The target is a C-type lectin domain-containing protein from the northern pike, Esox lucius; the sequence used may represent a single domain.

Target sequence: MNEHSFYWDLFSGKHKCPKRWFEFQSQCFLIDKTARTWREAEHHCVSLGRNLESEHDSNCYSGHLASVHNPEEFQFLQALTQTVSLPLWIGGSAQDGRWSWSDSSKFNYKNWAKGKPENFDPARRPCIQMNYGEKHRWNDATCGMKFLSLCSLRTE

Starting sequence of the 70-residue minibinder: MNRELYTKVLVTQVARKAELEGGVDPKELLKEVLSSEEFIKEFAEQYAEDEEVEEVAELYREMGEELKKQ

Backbone model:
Amino acid sequence: MNEHSFYWDLFSGKHKCPKRWFEFQSQCFLIDKTARTWREAEHHCVSLGRNLESEHDSNCYSGHLASVHNPEEFQFLQALTQTVSLPLWIGGSAQDGRWSWSDSSKFNYKNWAKGKPENFDPARRPCIQMNYGEKHRWNDATCGMKFLSLCSLRTE
Amino acid sequence: MNRELYTKVLVTQVARKAELEGGVDPKELLKEVLSSEEFIKEFAEQYAEDEEVEEVAELYREMGEELKKQ
Repeated sequence: MNEHSFYWDLFSGKHKCPKRWFEFQSQCFLIDKTARTWREAEHHCVSLGRNLESEHDSNCYSGHLASVHNPEEFQFLQALTQTVSLPLWIGGSAQDGRWSWSDSSKFNYKNWAKGKPENFDPARRPCIQMNYGEKHRWNDATCGMKFLSLCSLRTE
Repeated sequence: MNRELYTKVLVTQVARKAELEGGVDPKELLKEVLSSEEFIKEFAEQYAEDEEVEEVAELYREMGEELKKQ
């Protein structure tokens, strides 16, 4: 009987994700099931991080819409997000013709769907979705449309 | 229920723990944790929605049985 506590203790520790958040590479991910504009979704992910800190967890969290930086992270997030049928907001947005992540991490990886971004007017479609198309890649879209979103948390 | 997701979550976590402990074979650790029904239930309860917990636990039981055949 005590052996099950040993195994769970191996997975319990500092910097653990809250219940039902999915851990990958020291980040936590969750699909927000309420459709929101891109900006509303970013604010919501930020508020989730602040609320979890106030609940006296052993971790401090910084919340944002998710960023994607490598193929392994993409594959994990693809598995997570293909449980929903529509694209989801992630943290990419364009300003002055340049893409950036809302969490201030480097925009150093791209996984655009075929023909995307529709880049000759990024001012019209300056926000990034994932789970787009047959291969569940990225789409640029108008930020005011409402979609589900993918939040991430980092521990500090 | 998204079997690919819950498989990746388990395998990724086991691999990370094997790496942190040093000198632990992740496949052997996976076999070991999946032989424990209490681990399976606790892990499923951590990640699955309440209505999916039993389906996810059954997935992990199936994985454990398959690993015994290898």

The target site comprised helical residues (Leu10, Phe11, Gln75, Phe76, Ala79, Leu80, Thr83), a strand (Phe22 to Phe24) and loop residues (His15, Cys17 to Trp21, Gln25). All structures and binding changes described here were computed, not measured. Mutations refer to the binder, and each variant was compared with the parent sequence, the best design up to that point.

## Variant 1

Glu21→Val (helix 1) with Glu38→Thr (helix 3) came out about level in the prediction. The starting design had no reliable pose, and neither new side chain made lasting contact with the target. Both mutations were dropped.

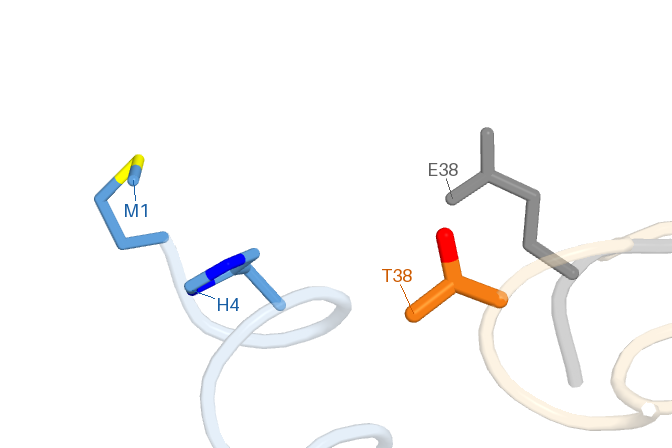
Glu38→Thr with target Met1 and His4, showing the old side chain in gray, the new one in orange and target residues in blue. The close-ups each come from a single predicted structure, whose polar contacts are dashed; some don't hold up in repeat predictions, and the text doesn't count them.

## Variant 2

Arg16→Gln (helix 1) with Glu42→Asp (helix 3) was far superior by the score. A defined pose emerged, in which Asp42 hydrogen-bonded to target His15 and Gln16 grazed target Phe24 and Gln25. The shorter acid may have suited the distance to the histidine, although the two contributions could not be separated. This became the parent sequence.

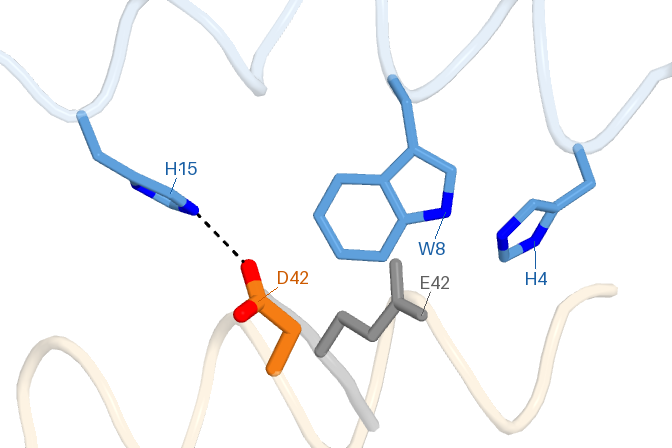
Glu42→Asp with target His4, Trp8 and His15.

## Variant 3

Asp50→Asn (helix 4) came out behind in the prediction and was not kept. Asp50 had formed a salt bridge with target Arg20, which the similarly sized but neutral asparagine only brushed, suggesting that the charge mattered. Elsewhere, binder Phe39 gained packing on target Trp8, while binder Leu29 lost target Leu10.

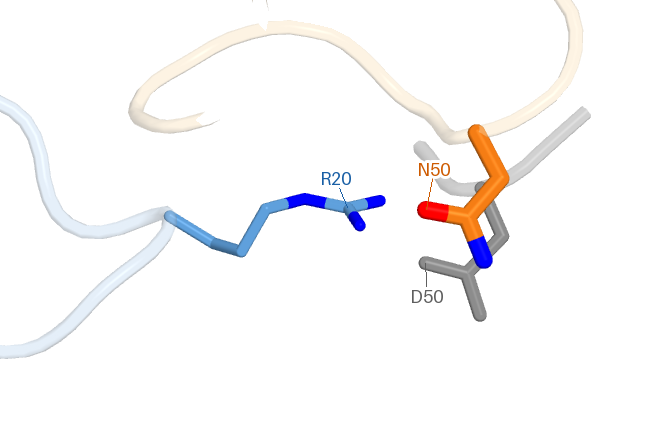
Asp50→Asn with target Arg20.

## Variant 4

By the score, Leu5→Lys (helix 1) was far inferior. Leu5 had rested against target Phe22, Leu80 and Thr83, and with lysine no reliable pose remained. Burying a charge in this largely nonpolar patch was probably costly, and leucine was retained.

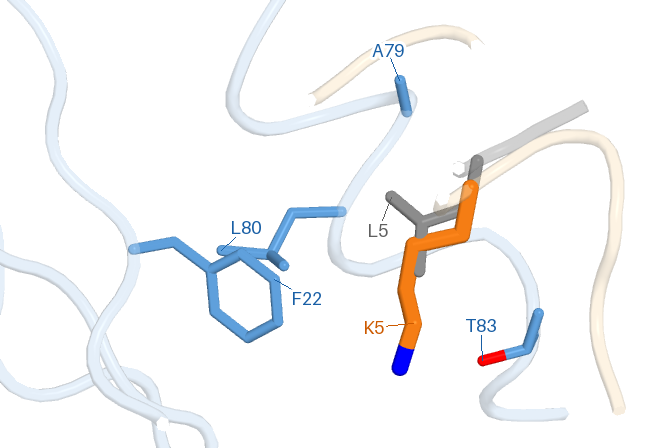
Leu5→Lys with target Phe22, Ala79, Leu80 and Thr83.

## Variant 5

Gln13→Ser and Lys17→Leu (helix 1), combined with Gln46→Asp (helix 3), fell far behind in the prediction and were discarded. In the parent sequence, Gln13 hydrogen-bonded to the backbone of target Glu23, and Lys17 lay against target Leu10. Gln46 packed on target His15 and hydrogen-bonded to the backbone of Cys17 and Pro18, while its own backbone paired with that of target Arg20. The variant had no convincing pose, possibly because the shorter polar side chains could not reach their partners.

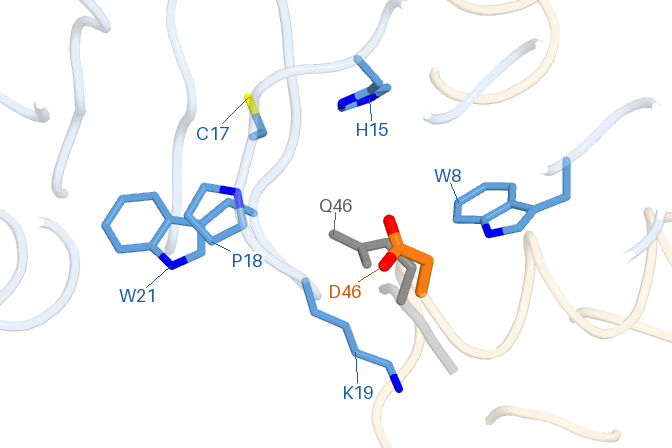
Gln46→Asp with target Trp8, His15, Cys17, Pro18, Lys19 and Trp21.

## Variant 6

Phe39→Glu with Gln46→Glu, both in helix 3, was inferior by the score. The binder adopted a different pose: position 39 lost its packing on target Phe11, and Glu46 left the target loop to hydrogen-bond with target Gln82. Glutamate lacks both the ring of phenylalanine and the hydrogen-bond donor of glutamine, so either loss could have been responsible. Neither mutation was kept.

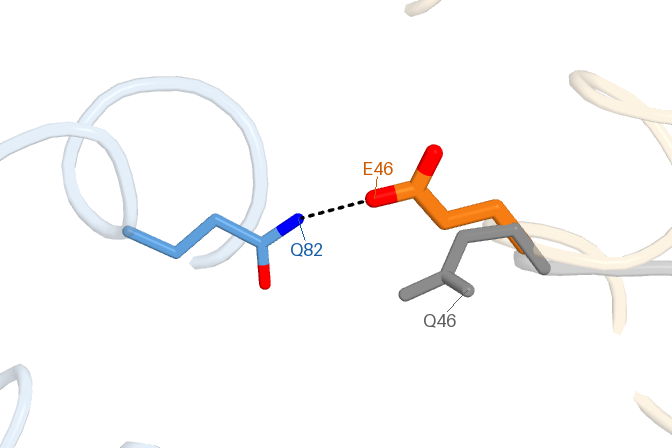
Gln46→Glu with target Gln82, the old binder laid onto the new pose.

## Variant 7

The prediction placed Tyr47→Gln (helix 3) ahead. Tyrosine had packed against target Trp21 and Phe22, whereas glutamine hydrogen-bonded to the Trp21 backbone, a polar contact that apparently suited this spot better. Binder Glu38 and Phe39 also gained packing on target Trp8. Gln47 entered the parent sequence.

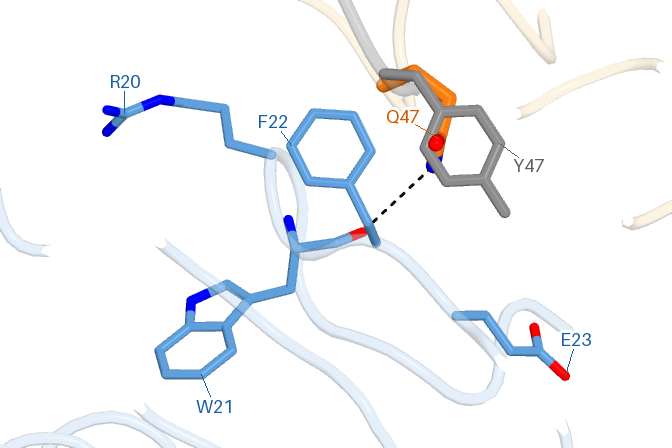
Tyr47→Gln with target Arg20, Trp21, Phe22 and Glu23.

## Variant 8

Phe39→Leu (helix 3) proved far inferior by the score and was rejected. Like phenylalanine, leucine packed on target Trp8 and Phe11, and binder Asp42, Phe43 and Gln47 even gained packing. The contacts did not explain the result, although a ring may fit these aromatic partners more closely.

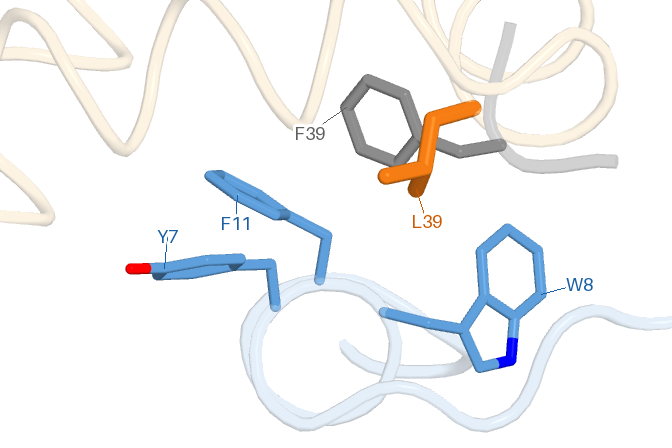
Phe39→Leu with target Tyr7, Trp8 and Phe11.

## Variant 9

Gln16→Tyr (helix 1), with Glu45→Asp and Gln46→Val (helix 3), came out far behind in the prediction. Gln16 had packed on target Gln25, Glu45 had skimmed target Lys19, and Gln46 had engaged the target loop from His15 to Arg20. No reliable pose survived. Valine cannot make glutamine's side-chain hydrogen bonds, a plausible but unisolated cause. The parent sequence stood.

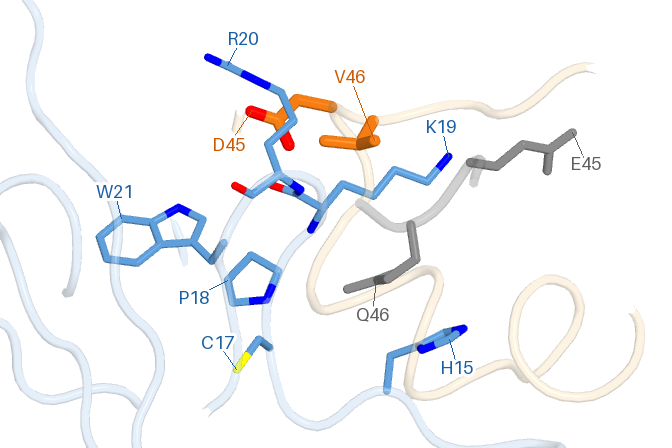
Gln46→Val and Glu45→Asp with target His15 and Cys17 to Trp21, the variant laid onto the earlier design's pose.

## Variant 10

With Gln47→Leu (helix 3), the design was far inferior by the score. The bond to the target Trp21 backbone gave way to packing on target Phe22 and Thr83 and a backbone hydrogen bond to Thr83. Binder Gln13 gained a bond to the target Glu23 backbone, while binder Glu38 lost target Trp8. The new contacts apparently did not compensate, and glutamine stayed.

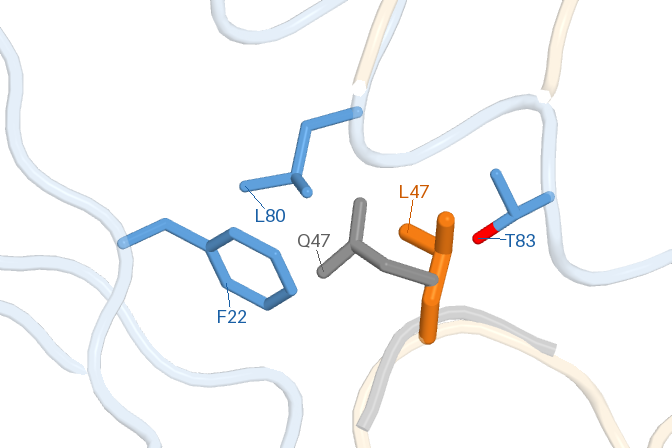
Gln47→Leu with target Phe22, Leu80 and Thr83, the old binder laid onto the new pose.

## Variant 11

Gln13→Asn (helix 1), Glu32→Ile (helix 2) and Gln47→Asp (helix 3) together came out behind in the prediction. Contact between position 13 and target Glu23 became marginal. Ile32 kept packing on target Tyr7 but lost glutamate's packing and hydrogen bond with target Ser5. Asp47 lost the bond to target Trp21 and merely grazed Arg20 and Phe22. The lost polar contacts may have outweighed packing gained elsewhere, and none of the three was adopted.

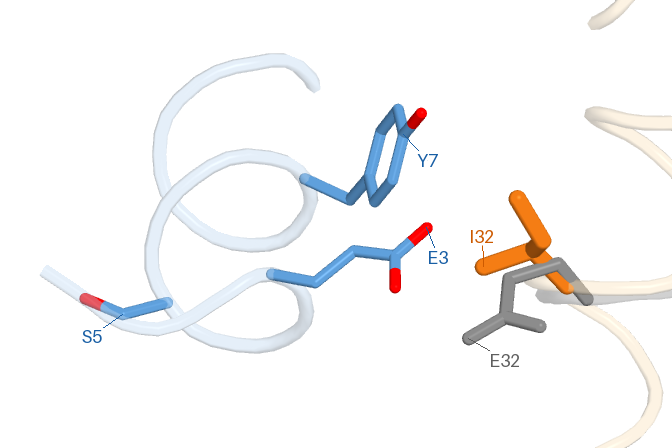
Glu32→Ile with target Glu3, Ser5 and Tyr7.

## Variant 12

The score rated Gln47→Met (helix 3) far inferior, and it was set aside. Methionine packed on target Phe22 but made no bond to the Trp21 backbone. Since it resembles glutamine in length, the missing amide was the likely cause.

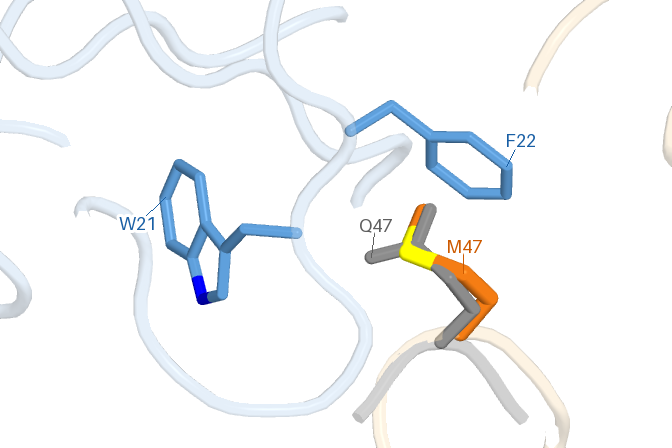
Gln47→Met with target Trp21 and Phe22.

## Variant 13

Phe39→Ala (helix 3) landed far behind in the prediction. Without the ring that had packed on target Trp8 and Phe11, no dependable pose was found, suggesting that this side chain helped anchor the binder. Phenylalanine was retained.

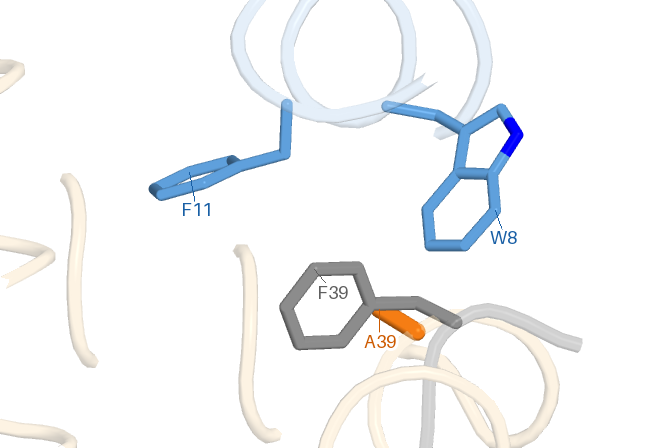
Phe39→Ala with target Trp8 and Phe11.

## Variant 14

Val9→Tyr (helix 1) with Phe39→Tyr (helix 3) was far inferior by the score and was not carried forward. Tyr9 kept valine's packing on target Phe22, added Glu23 and Phe76, and hydrogen-bonded to the Glu23 backbone. Tyr39 kept target Trp8 and Phe11 and added bonds to the backbone of Tyr7 and Trp8. Although binder Tyr6 lost target Phe22, contacts mostly increased and offered no clear explanation.

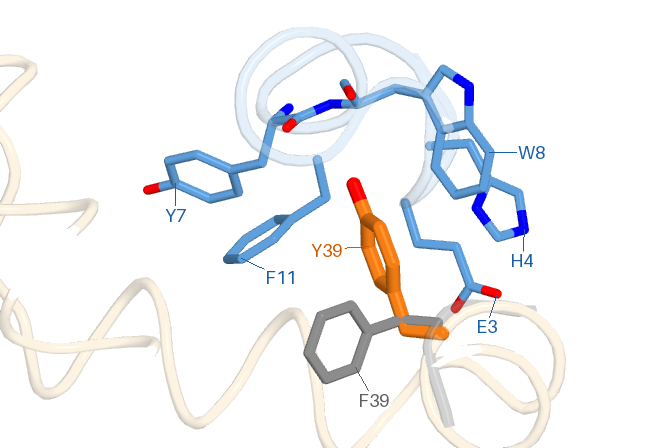
Phe39→Tyr with target Glu3, His4, Tyr7, Trp8 and Phe11.

## Variant 15

In the prediction, Glu38→Met with Asp42→His (both helix 3) came out behind. Both positions still packed on target Trp8, but position 42 lost its hydrogen bond to target His15. Binder Leu5, Gln46 and Gln47 also lost contacts, including the bond to target Trp21, which gains at binder Gln13 and Gln16 seemingly did not offset. The parent sequence was unchanged.

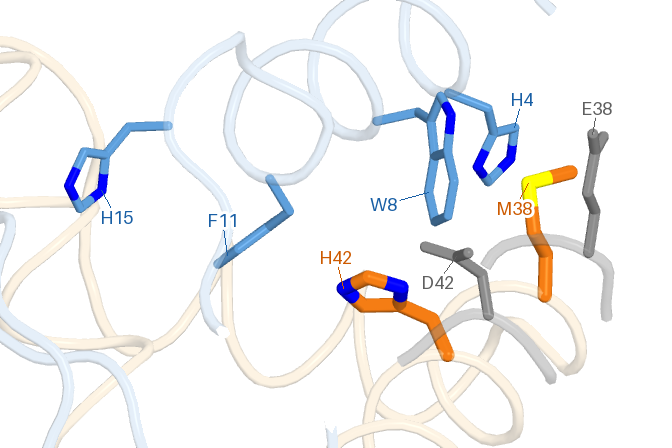
Asp42→His and Glu38→Met with target His4, Trp8, Phe11 and His15.

## Variant 16

Asn2→Phe and Gln13→Asn (helix 1), together with Tyr60→Phe (helix 4), were far superior by the score. Phe2 packed on target Thr83, which asparagine had only brushed, plausibly extending the nonpolar contact beside binder Leu5. Position 13 exchanged packing on target Glu23 for a hydrogen bond to its backbone, and position 60 remained without lasting target contact. Binder Gln47 gained target Phe22, while binder Leu29 and Glu32 lost target Tyr7 and binder Phe39 lost target Trp8. All three mutations were kept, but none could be credited alone; Asn13 had also appeared in the inferior variant 11.

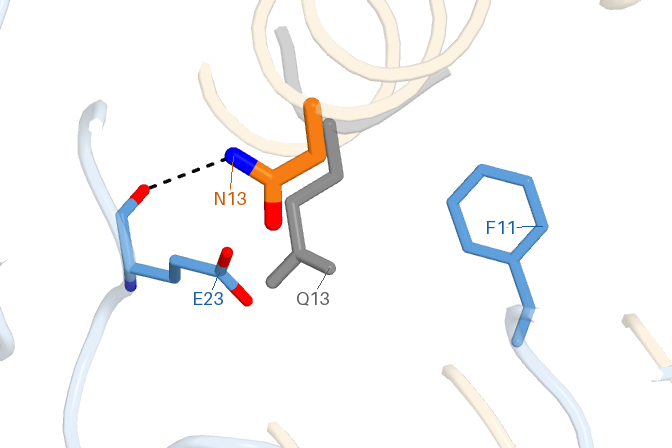
Gln13→Asn with target Phe11 and Glu23.

## Final design and target preferences

Variant 16 was the best design overall, far ahead of the start in the prediction and with a confidently modelled interface. It carried Asn2→Phe, Gln13→Asn, Arg16→Gln, Glu42→Asp, Tyr47→Gln and Tyr60→Phe.

Final sequence: MFRELYTKVLVTNVAQKAELEGGVDPKELLKEVLSSEEFIKDFAEQQAEDEEVEEVAELFREMGEELKKQ

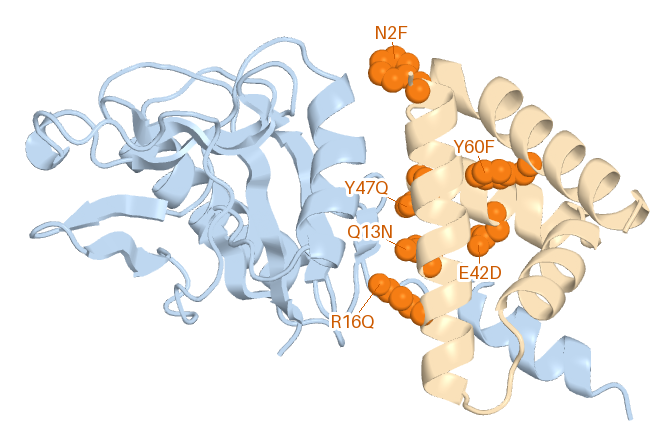
The final complex, with the target in pale blue, the binder in pale orange and side chains that differ from the start as orange spheres.

The predictions favored a largely nonpolar face on binder helix 1, where Phe2, Leu5, Tyr6, Val9 and Thr12 covered target Phe22, Phe24, Phe76, Leu80 and Thr83. They also favored phenylalanine at binder position 39, against target Phe11.

Along the target loop and strand, they favored polar side chains: Asp42 for target His15, acids at positions 49 and 50 for target Arg20, and amides at positions 13, 16, 46 and 47 for the target backbone. Single mutations supported Leu5, Phe39, Gln47 and Asp50 directly; the other preferences rested on combined mutations or modelled contacts.

The changes to avoid, by these predictions, were lysine at position 5, a smaller aliphatic residue at 39, a hydrophobic replacement for Gln47, loss of the charge at 50 and, less certainly, replacement of Gln46.